The site on this target, a DUF2203 domain-containing protein from Bacteria, sets a mixed chemical problem. A greasy groove between helices needs nonpolar side chains to fill it. Beside it, a loop presents exposed aromatic rings, and around both lie acidic and basic residues that penalize a badly placed charge. A binder has to bury its greasy face without leaving charges unanswered at the rim. The structures and the outcomes below are all a prediction model's reading of the interface; nothing here is a laboratory measurement.

Target sequence: MTIETKYFTPLEACNTLPLVKKIVKDILDTSREMKLLADDFGVKDINNNPRLRKMADEINGFISELEEIGCFYKDWNFTIGLVDFPAVIDNREVMLCWKSDEDDIKFYHDIDSGYSGRKPIPEEYLNS

Starting binder, a minibinder of 88 residues: MKTAKELYKELGINVELIEKDPEAKEEAKKFVKKMIKDGAFDKITPEEEEAAIIFKASQFHLAEIFGIATKDVQDKFSLNYFMDFLRR

Structure prediction before any mutation:
């Protein structure tokens, strides 16, 4: 990481979530349209299609907006939307994790453990 | 109970395009086999393994199209969510 990491409390992440939801919606809407157009062309080489290139640039721009906020987009199938927020729980660096069908941020995962699944945020951290 | 085909349709995974991208499919096979070797999934069936490969191949395929950095596509977390749906 070439920039300084912002660490969120669960409350800060929840307060940021309305903005994050709008950006994720833009990502998912744009990616859905792009998938439909790519299917229509039936070709792998979309670099020569200015409309698809512009949409790819837009998606990467939206992902960069999340990074400017300090969080990270994690759904590379562009289906449900997953966003990680760096945080500290029990003096360990973790990621608070939001899935777009969830109303709030209530789960986290270890940075290096992408296989362990999500864990509920301990109650003593939810109000800080 | 949903079939793998029904789940691909719900998730917007275009299997025909994935079959035309052997590099993405090969990368996905390597990725999934390593996760299985590392103990990521309890008693995975061959059908579940193939479904996981196609799910991951879709990520590698889309990353090439969307210009997503290769390091970002190495994310292992989202495959756990897919497997939960598949094994439901």
């Amino acid at each position: 990481m070439t920039i300084e990491t912002k660490y969120f409390t669960p409350l800060e992440a929840c307060n940021t979530l309305p903005l994050v939801k709008k950006i994720v919606k833009d990502i998912l809407d744009t990616s859905r349209e792009m998938k439909l157009l790519a299917d229509d062309f039936g070709v792998k080489d979309i670099n020569n299609n200015p409309r698809l290139r512009k949409m790819a640039d837009e998606i990467n721009g939206f992902i960069s907006e999340l990074e400017e906020i300090g969080c990270f987009y994690k759904d590379w199938n562009f289906t449900i939307g997953l966003v990680d927020f760096p945080a500290v729980i029990d003096n360990r660096e973790v990621m608070l994790c939001w899935k777009s069908d969830e109303d709030d941020i209530k789960f986290y995962h270890d940075i290096d453990s992408g296989y362990s699944g999500r864990k509920p945020i301990p109650e003593e951290y939810l109000n800080s | 109970m949903k079939t793998a085909k029904e789940l691909y349709k719900e998730l917007g995974i275009n299997v025909e395009l994935i079959e035309k991208d052997p590099e993405a499919k090969e990368e996905a096979k390597k990725f999934v086999k390593k996760m299985i070797k590392d103990g990521a999934f309890d008693k995975i069936t061959p059908e579940e393994e193939e479904a996981a490969i196609i799910f991951k191949a879709s990520q590698f395929h889309l990353a090439e199209i969307f210009g997503i950095a290769t390091k970002d596509v190495q994310d292992k977390f989202s495959l756990n969510y897919f497997m939960d749906f598949l094994r439901r």

In the starting model, binder F66 fills the groove against the target's S31, M34, I59 and F78. Binder L62 and Q59 cover the target's aromatic loop at N77 and W76, while binder F77 and Y81 lie over its strands near H109, K99 and R118. This design is the first parent.

## Variant 1: N14K/F77Y

Binding with N14K/F77Y is predicted to hold at about the parent's level. N14 sits in a loop and hydrogen-bonds to the target's D39; K14 forms a salt bridge with the same residue. On helix 5, F77 packs on the target's C97, H109 and R118, but Y77 keeps only H109. The added charge pairing may offset the lost packing. The parent stays the starting design.

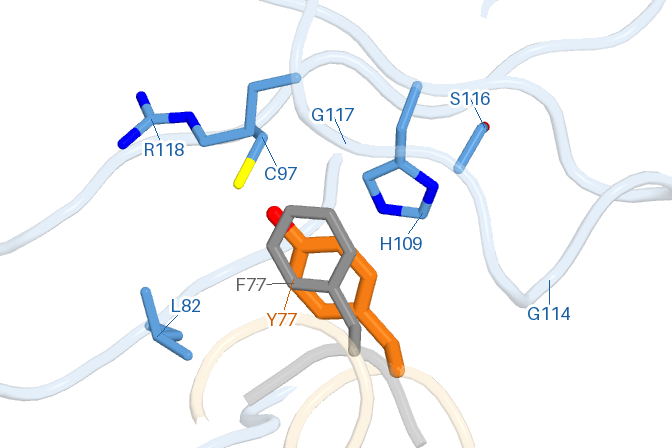
F77Y on the binder near target residues C97, H109 and R118, with the old side chain in gray, the new one in orange and the target in blue. In every panel, a dashed line is a polar contact in that particular model; the description keeps to bonds found in a majority of the models.

## Variant 2: M35Y/F66N

M35Y/F66N seems to diminish affinity, a plain loss in the prediction. Y35, on helix 3, gains packing on the target's V43, where M35 has no steady contact. F66, on helix 4, gives up the groove and its backbone hydrogen bond to N60. N66 instead hydrogen-bonds to the target's K99 and Y115, in a binder that has moved to a different pose. A likely reason is that a small polar side chain cannot fill a nonpolar groove. The parent is unchanged.

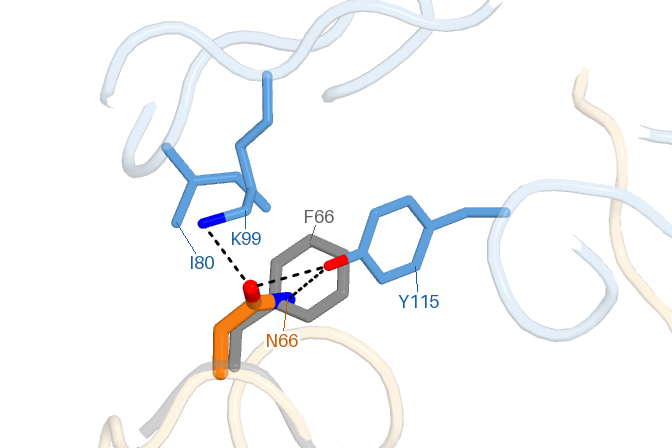
F66N near target residues I80, K99 and Y115, with the old binder laid onto the new pose.

## Variant 3: L11M/V73E

Applied to the parent, L11M/V73E strongly disfavors predicted binding. Both positions are peripheral: L11 on helix 1 only grazes the target's T79, and V73 in a loop only grazes W76. With both mutations the model finds no placement it can trust, so there are no new contacts to read. The slight contacts of the old residues do not explain so large a drop, and neither mutation can be singled out. The parent is kept.

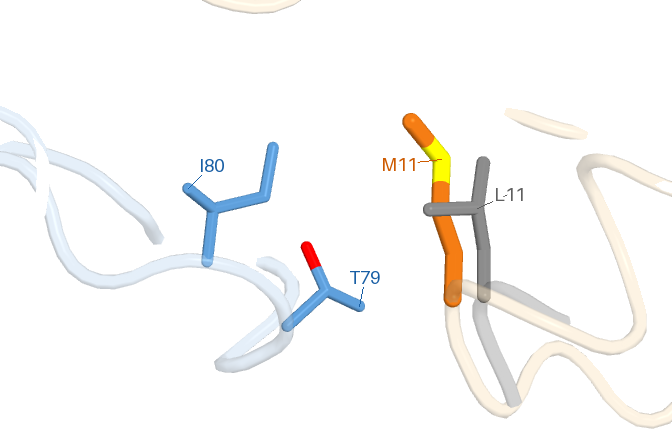
L11M on helix 1 of the binder, near target residues T79 and I80.

## Variant 4: Q59E/F77V

Annotation for the binder: Q59E/F77V makes it bind the target far better, by prediction. Q59 on helix 4 packs on the target's W76. E59 keeps that packing, adds N77, and its side chain hydrogen-bonds to the backbone of W76, despite sitting close to the like-charged D75 of the target. On helix 5, V77 trades F77's contacts for packing on the target's K74. Nearby, binder I13 now packs on N77, V73 on W76 and D75 on K74. The tighter contact with the aromatic loop may account for the gain, though the two mutations are not separated. This variant becomes the parent.

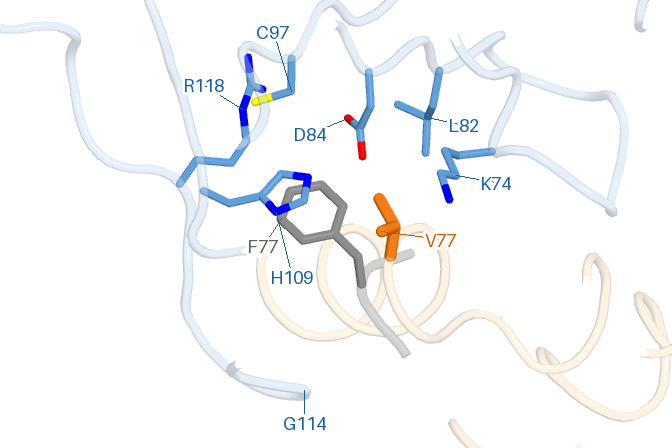
F77V on helix 5 of the binder, near target residues K74, C97, H109 and R118.

## Variant 5: L11F/I65L/D72K/Q74R

Our calculations indicate that L11F/I65L/D72K/Q74R favors complex formation with the target, a plain improvement. F11 packs on the target's I80 and its backbone hydrogen-bonds to T79. L65, on helix 4, keeps I65's packing on A38 and adds I46. In the loop, D72 sits close to the target's like-charged E67; K72 forms a salt bridge there while keeping its packing and backbone hydrogen bond to W76. R74, like Q74, has no steady contact. Turning a repulsion into an attraction at position 72 is a plausible contributor, but the four mutations arrive together. They are carried forward in the new parent.

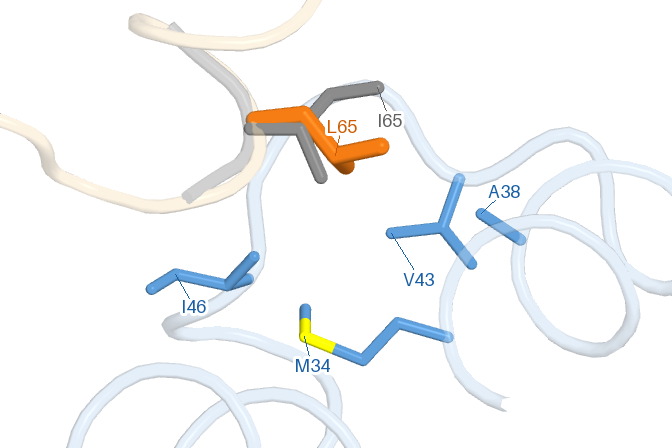
I65L on helix 4 of the binder, near target residues M34, A38, V43 and I46.

## Variant 6: L17V/A40K

The L17V/A40K variant is set against the parent, and its predicted binding is indistinguishable. L17, on helix 2, barely reaches the target's D39, and V17 has no steady contact at all. A40 lies in a loop beside the target's Y115. K40 adds a hydrogen bond to S113 and packs on it, with a backbone-to-backbone hydrogen bond to Y115. Elsewhere binder Y81 gains L82 while binder N80 loses Y115. The new polar contacts at this rim seem to add little. The parent stays.

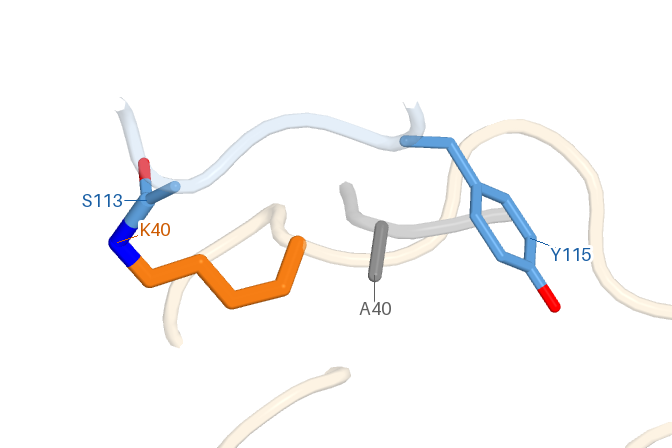
A40K in a binder loop, near target residues S113 and Y115.

## Variant 7: V73E/Y81E

Binding with V73E/Y81E worsens sharply in the prediction. V73 packs on the target's W76, and E73 loses that contact. Y81, on helix 5, packs on I80, K99 and R118; E81 keeps only R118, now through a salt bridge. Binder F41 also leaves Y115, and binder K72 loses both its salt bridge with E67 and its backbone hydrogen bond to W76. One charge pair probably cannot repay the lost nonpolar and aromatic packing. The parent is unchanged.

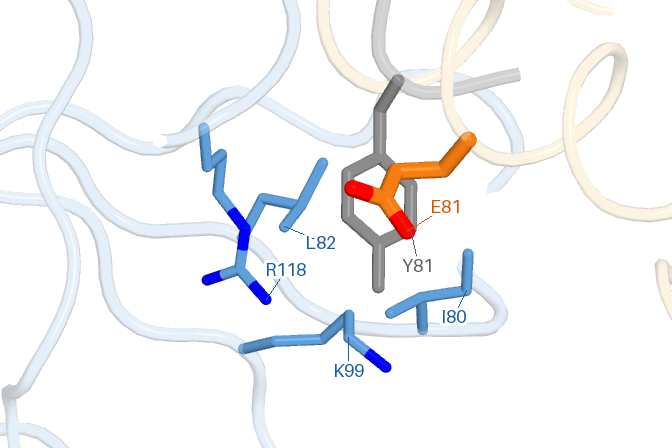
Y81E on helix 5 of the binder, near target residues I80, L82, K99 and R118.

## Variant 8: I13V/E59K/L62A/D84L

I13V/E59K/L62A/D84L seems to diminish affinity severely, as modelled. In the parent, I13 only brushes N77, E59 packs on W76, L62 packs on K35 and N77, and D84 on helix 5 packs on and hydrogen-bonds to Y115, all on the target. The variant has no dependable pose, so its replacement contacts cannot be described. L62A removes greasy bulk and D84L removes a polar group, and either loss could matter; the combination does not say which does. The parent is kept.

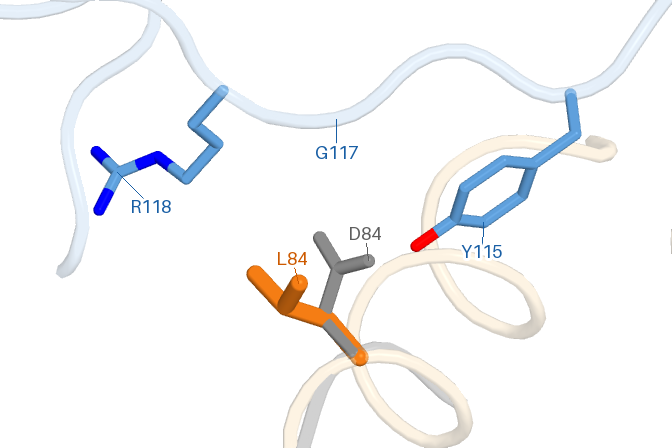
D84L near target residues Y115, G117 and R118, with the variant laid onto the parent's pose.

## Variant 9: L17V/E59I/K72E/D84L

Applied to the parent, L17V/E59I/K72E/D84L strongly disfavors binding in the prediction. V17 appears in an earlier variant that holds level, so attention falls on the other three. E59 packs on W76, K72 pairs with the target's E67, and D84 hydrogen-bonds to Y115. Again the model offers no pose worth trusting. K72E puts an acid back near acidic E67, a likely cost, but its share of the loss is unknown. The parent stays.

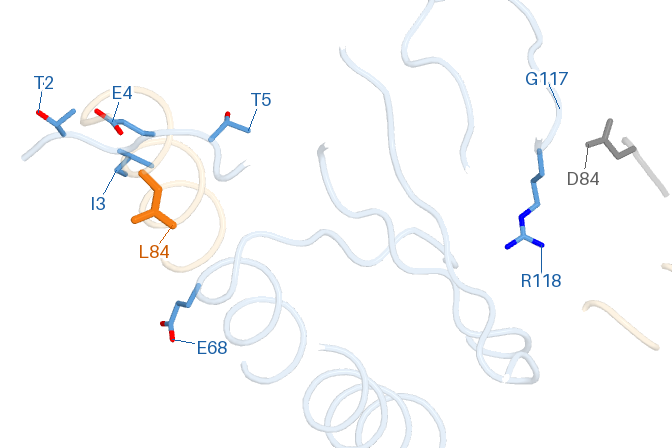
D84L near target residues E68, G117 and R118, among others, with the variant laid onto the parent's pose.

## Variant 10: L17Y/A40M

Annotation for the binder: L17Y/A40M makes it bind the target no differently, as predicted. Y17 hydrogen-bonds to and packs on the target's D39, which L17 scarcely meets. M40 packs on G114 and makes a backbone-to-backbone hydrogen bond with Y115. These extra contacts bring no visible gain, and the contacts alone do not show why. The parent is unchanged.

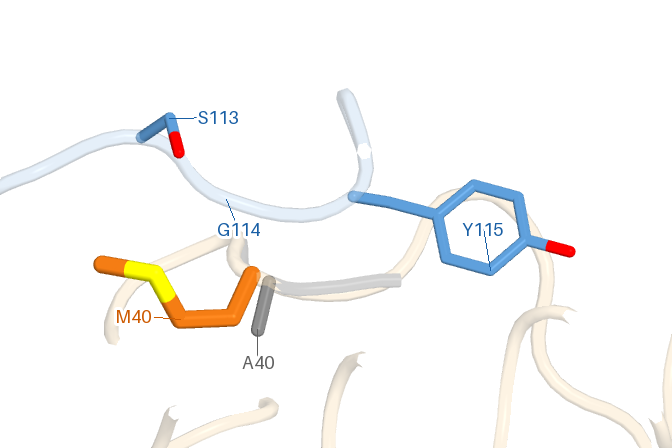
A40M in a binder loop, near target residues S113, G114 and Y115.

## Variant 11: F55Y/F66N

Our calculations indicate that F55Y/F66N strongly disfavors complex formation with the target. Y55 grazes N77 just as F55 does. N66 keeps the backbone hydrogen bond to N60 and some packing on M34, but loses S31, I59 and F78. Binder F41 also lets go of Y115, and binder L65 of A38. The likeliest cause is the groove left partly empty by a smaller, polar side chain. The parent stays.

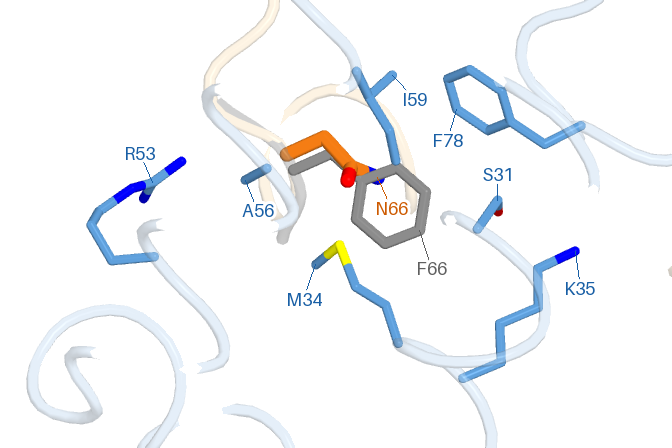
F66N on helix 4 of the binder, near target residues S31, M34, I59 and F78.

## Variant 12: I13V/L17K

The I13V/L17K variant is set against the parent, and its predicted binding is superior by a plain margin. V13 still only brushes N77. K17 forms a salt bridge with the target's D39, where L17 barely makes contact. Binder S78 also gains a side-chain hydrogen bond to the backbone of K74, while F11 loses its backbone hydrogen bond to T79. Opposite charge at position 17 is the likely benefit, though I13V travels with it. Both mutations enter the new parent.

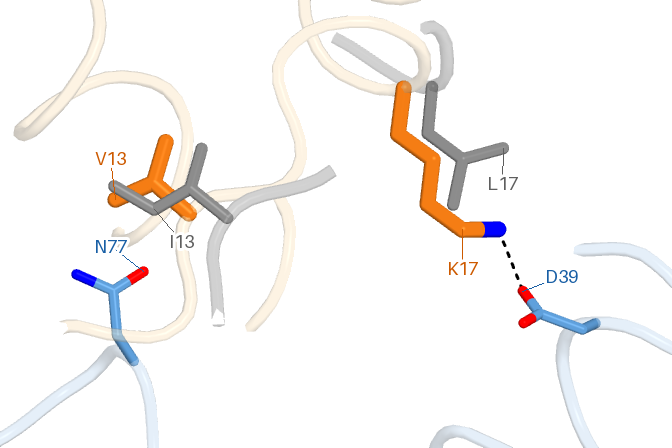
L17K and I13V on the binder, near target residues D39 and N77.

## Variant 13: E59Q/L62Y/Y81W/D84F

Binding with E59Q/L62Y/Y81W/D84F worsens plainly in the prediction. Q59 keeps W76, and Y62 keeps K35 and N77 while adding F78. W81 gains Y115 but loses I80 and the hydrogen bond to R118. F84 packs on S116 and G117, giving up D84's hydrogen bond to Y115, and binder F41 loses Y115 too. Larger rings add surface here, but perhaps not enough to replace the lost polar contacts. The parent is kept.

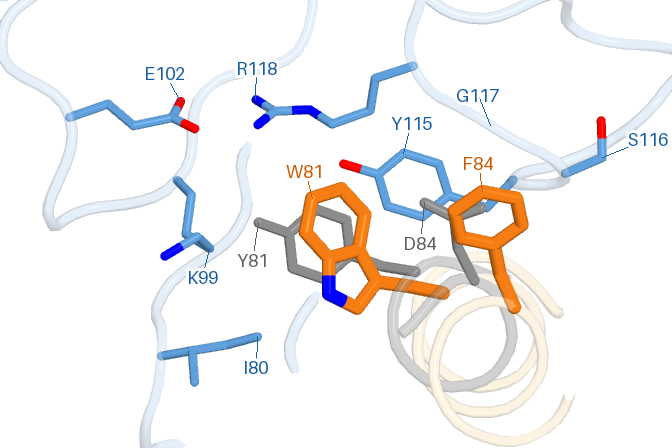
Y81W and D84F on helix 5 of the binder, near target residues I80, K99, Y115, S116, G117 and R118.

## Variant 14: E59A/F66L

E59A/F66L seems to diminish affinity by a large margin, as predicted. A59 still packs on W76, and its backbone hydrogen-bonds to N77. L66 keeps M34, I59, F78 and the backbone bond to N60, and adds A56, but loses S31; binder L65 loses A38. These small changes do not account for the size of the drop. The loss of the aromatic ring at 66 is one possibility. The parent stays.

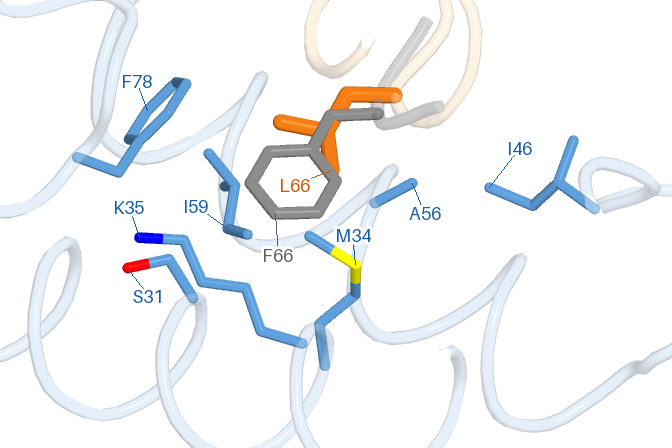
F66L on helix 4 of the binder, near target residues S31, M34, A56, I59 and F78.

## Variant 15: E59Q/L65G

Applied to the parent, E59Q/L65G plainly disfavors predicted binding. Q59 keeps W76 and adds a hydrogen bond to N77. L65 packs on A38, whereas G65 only skims the target's F41, G42, V43 and I46. Binder K17 swaps its salt bridge with D39 for packing on D40, L62 loses K35 and F66 loses S31, although N14 and F11 each gain a hydrogen bond. Glycine has no side chain to fill the space, which probably hurts. The parent is unchanged.

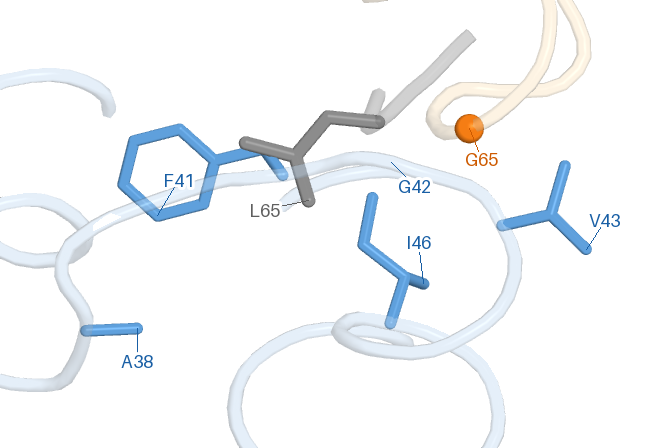
L65G on helix 4 of the binder, near target residues A38, V43 and I46.

## Variant 16: N14D/V77E

Annotation for the binder: N14D/V77E makes it bind the target no differently, by prediction. Neither N14 nor D14 has a steady contact. E77 keeps V77's packing on K74 and H109 and adds a hydrogen bond to H109, but sits close to the target's like-charged D84. Binder D75 gains a salt bridge with K74 and loses its hydrogen bond to W76, and S78 loses its bond to K74's backbone. The gains and costs may simply cancel. The parent from I13V/L17K therefore stands as the overall best, predicted to bind far better than the starting design.

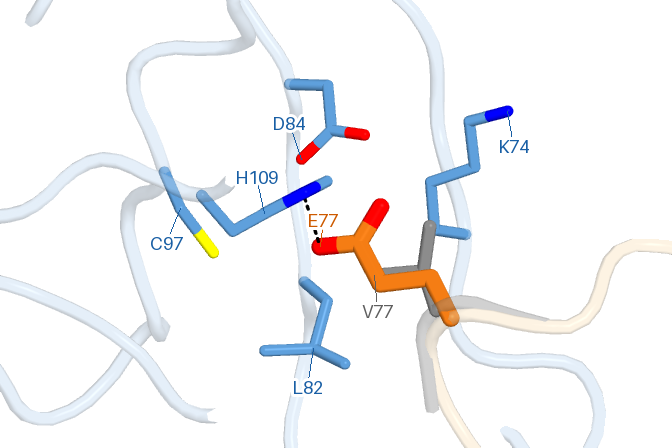
V77E on helix 5 of the binder, near target residues K74, D84 and H109.

## What this target wants

Final binder sequence: MKTAKELYKEFGVNVEKIEKDPEAKEEAKKFVKKMIKDGAFDKITPEEEEAAIIFKASEFHLAELFGIATKKVRDKVSLNYFMDFLRR

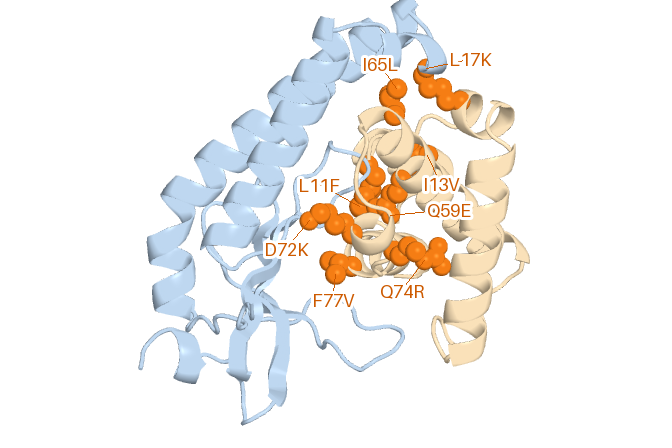
The whole final complex, with the target in pale blue, the binder in pale orange and the side chains that differ from the start as orange spheres.

The predictions favor a greasy core on binder helix 4. Position 66 wants phenylalanine in the groove lined by M34, I59 and F78: asparagine and leucine both accompany losses. Leucines at 62 and 65 support it, and glycine at 65 looks especially unsuitable.

Around W76, the predictions favor glutamate at 59, a nonpolar residue at 73 and lysine at 72, where it can pair with E67. Acid at 73 or 72 appears only in variants that fall far behind. Lysine at 17 suits acidic D39 better than the valine or tyrosine tried there.

On helix 5, tyrosine at 81 and aspartate at 84 serve R118 and Y115, and their replacements all come with losses. Position 77 is more forgiving, as is 40 at the rim. Because every variant combines mutations, these preferences are inferences about positions, not isolated effects. The safest course is to keep the groove filled, match charge with opposite charge, and not expect a new polar contact to pay for lost packing.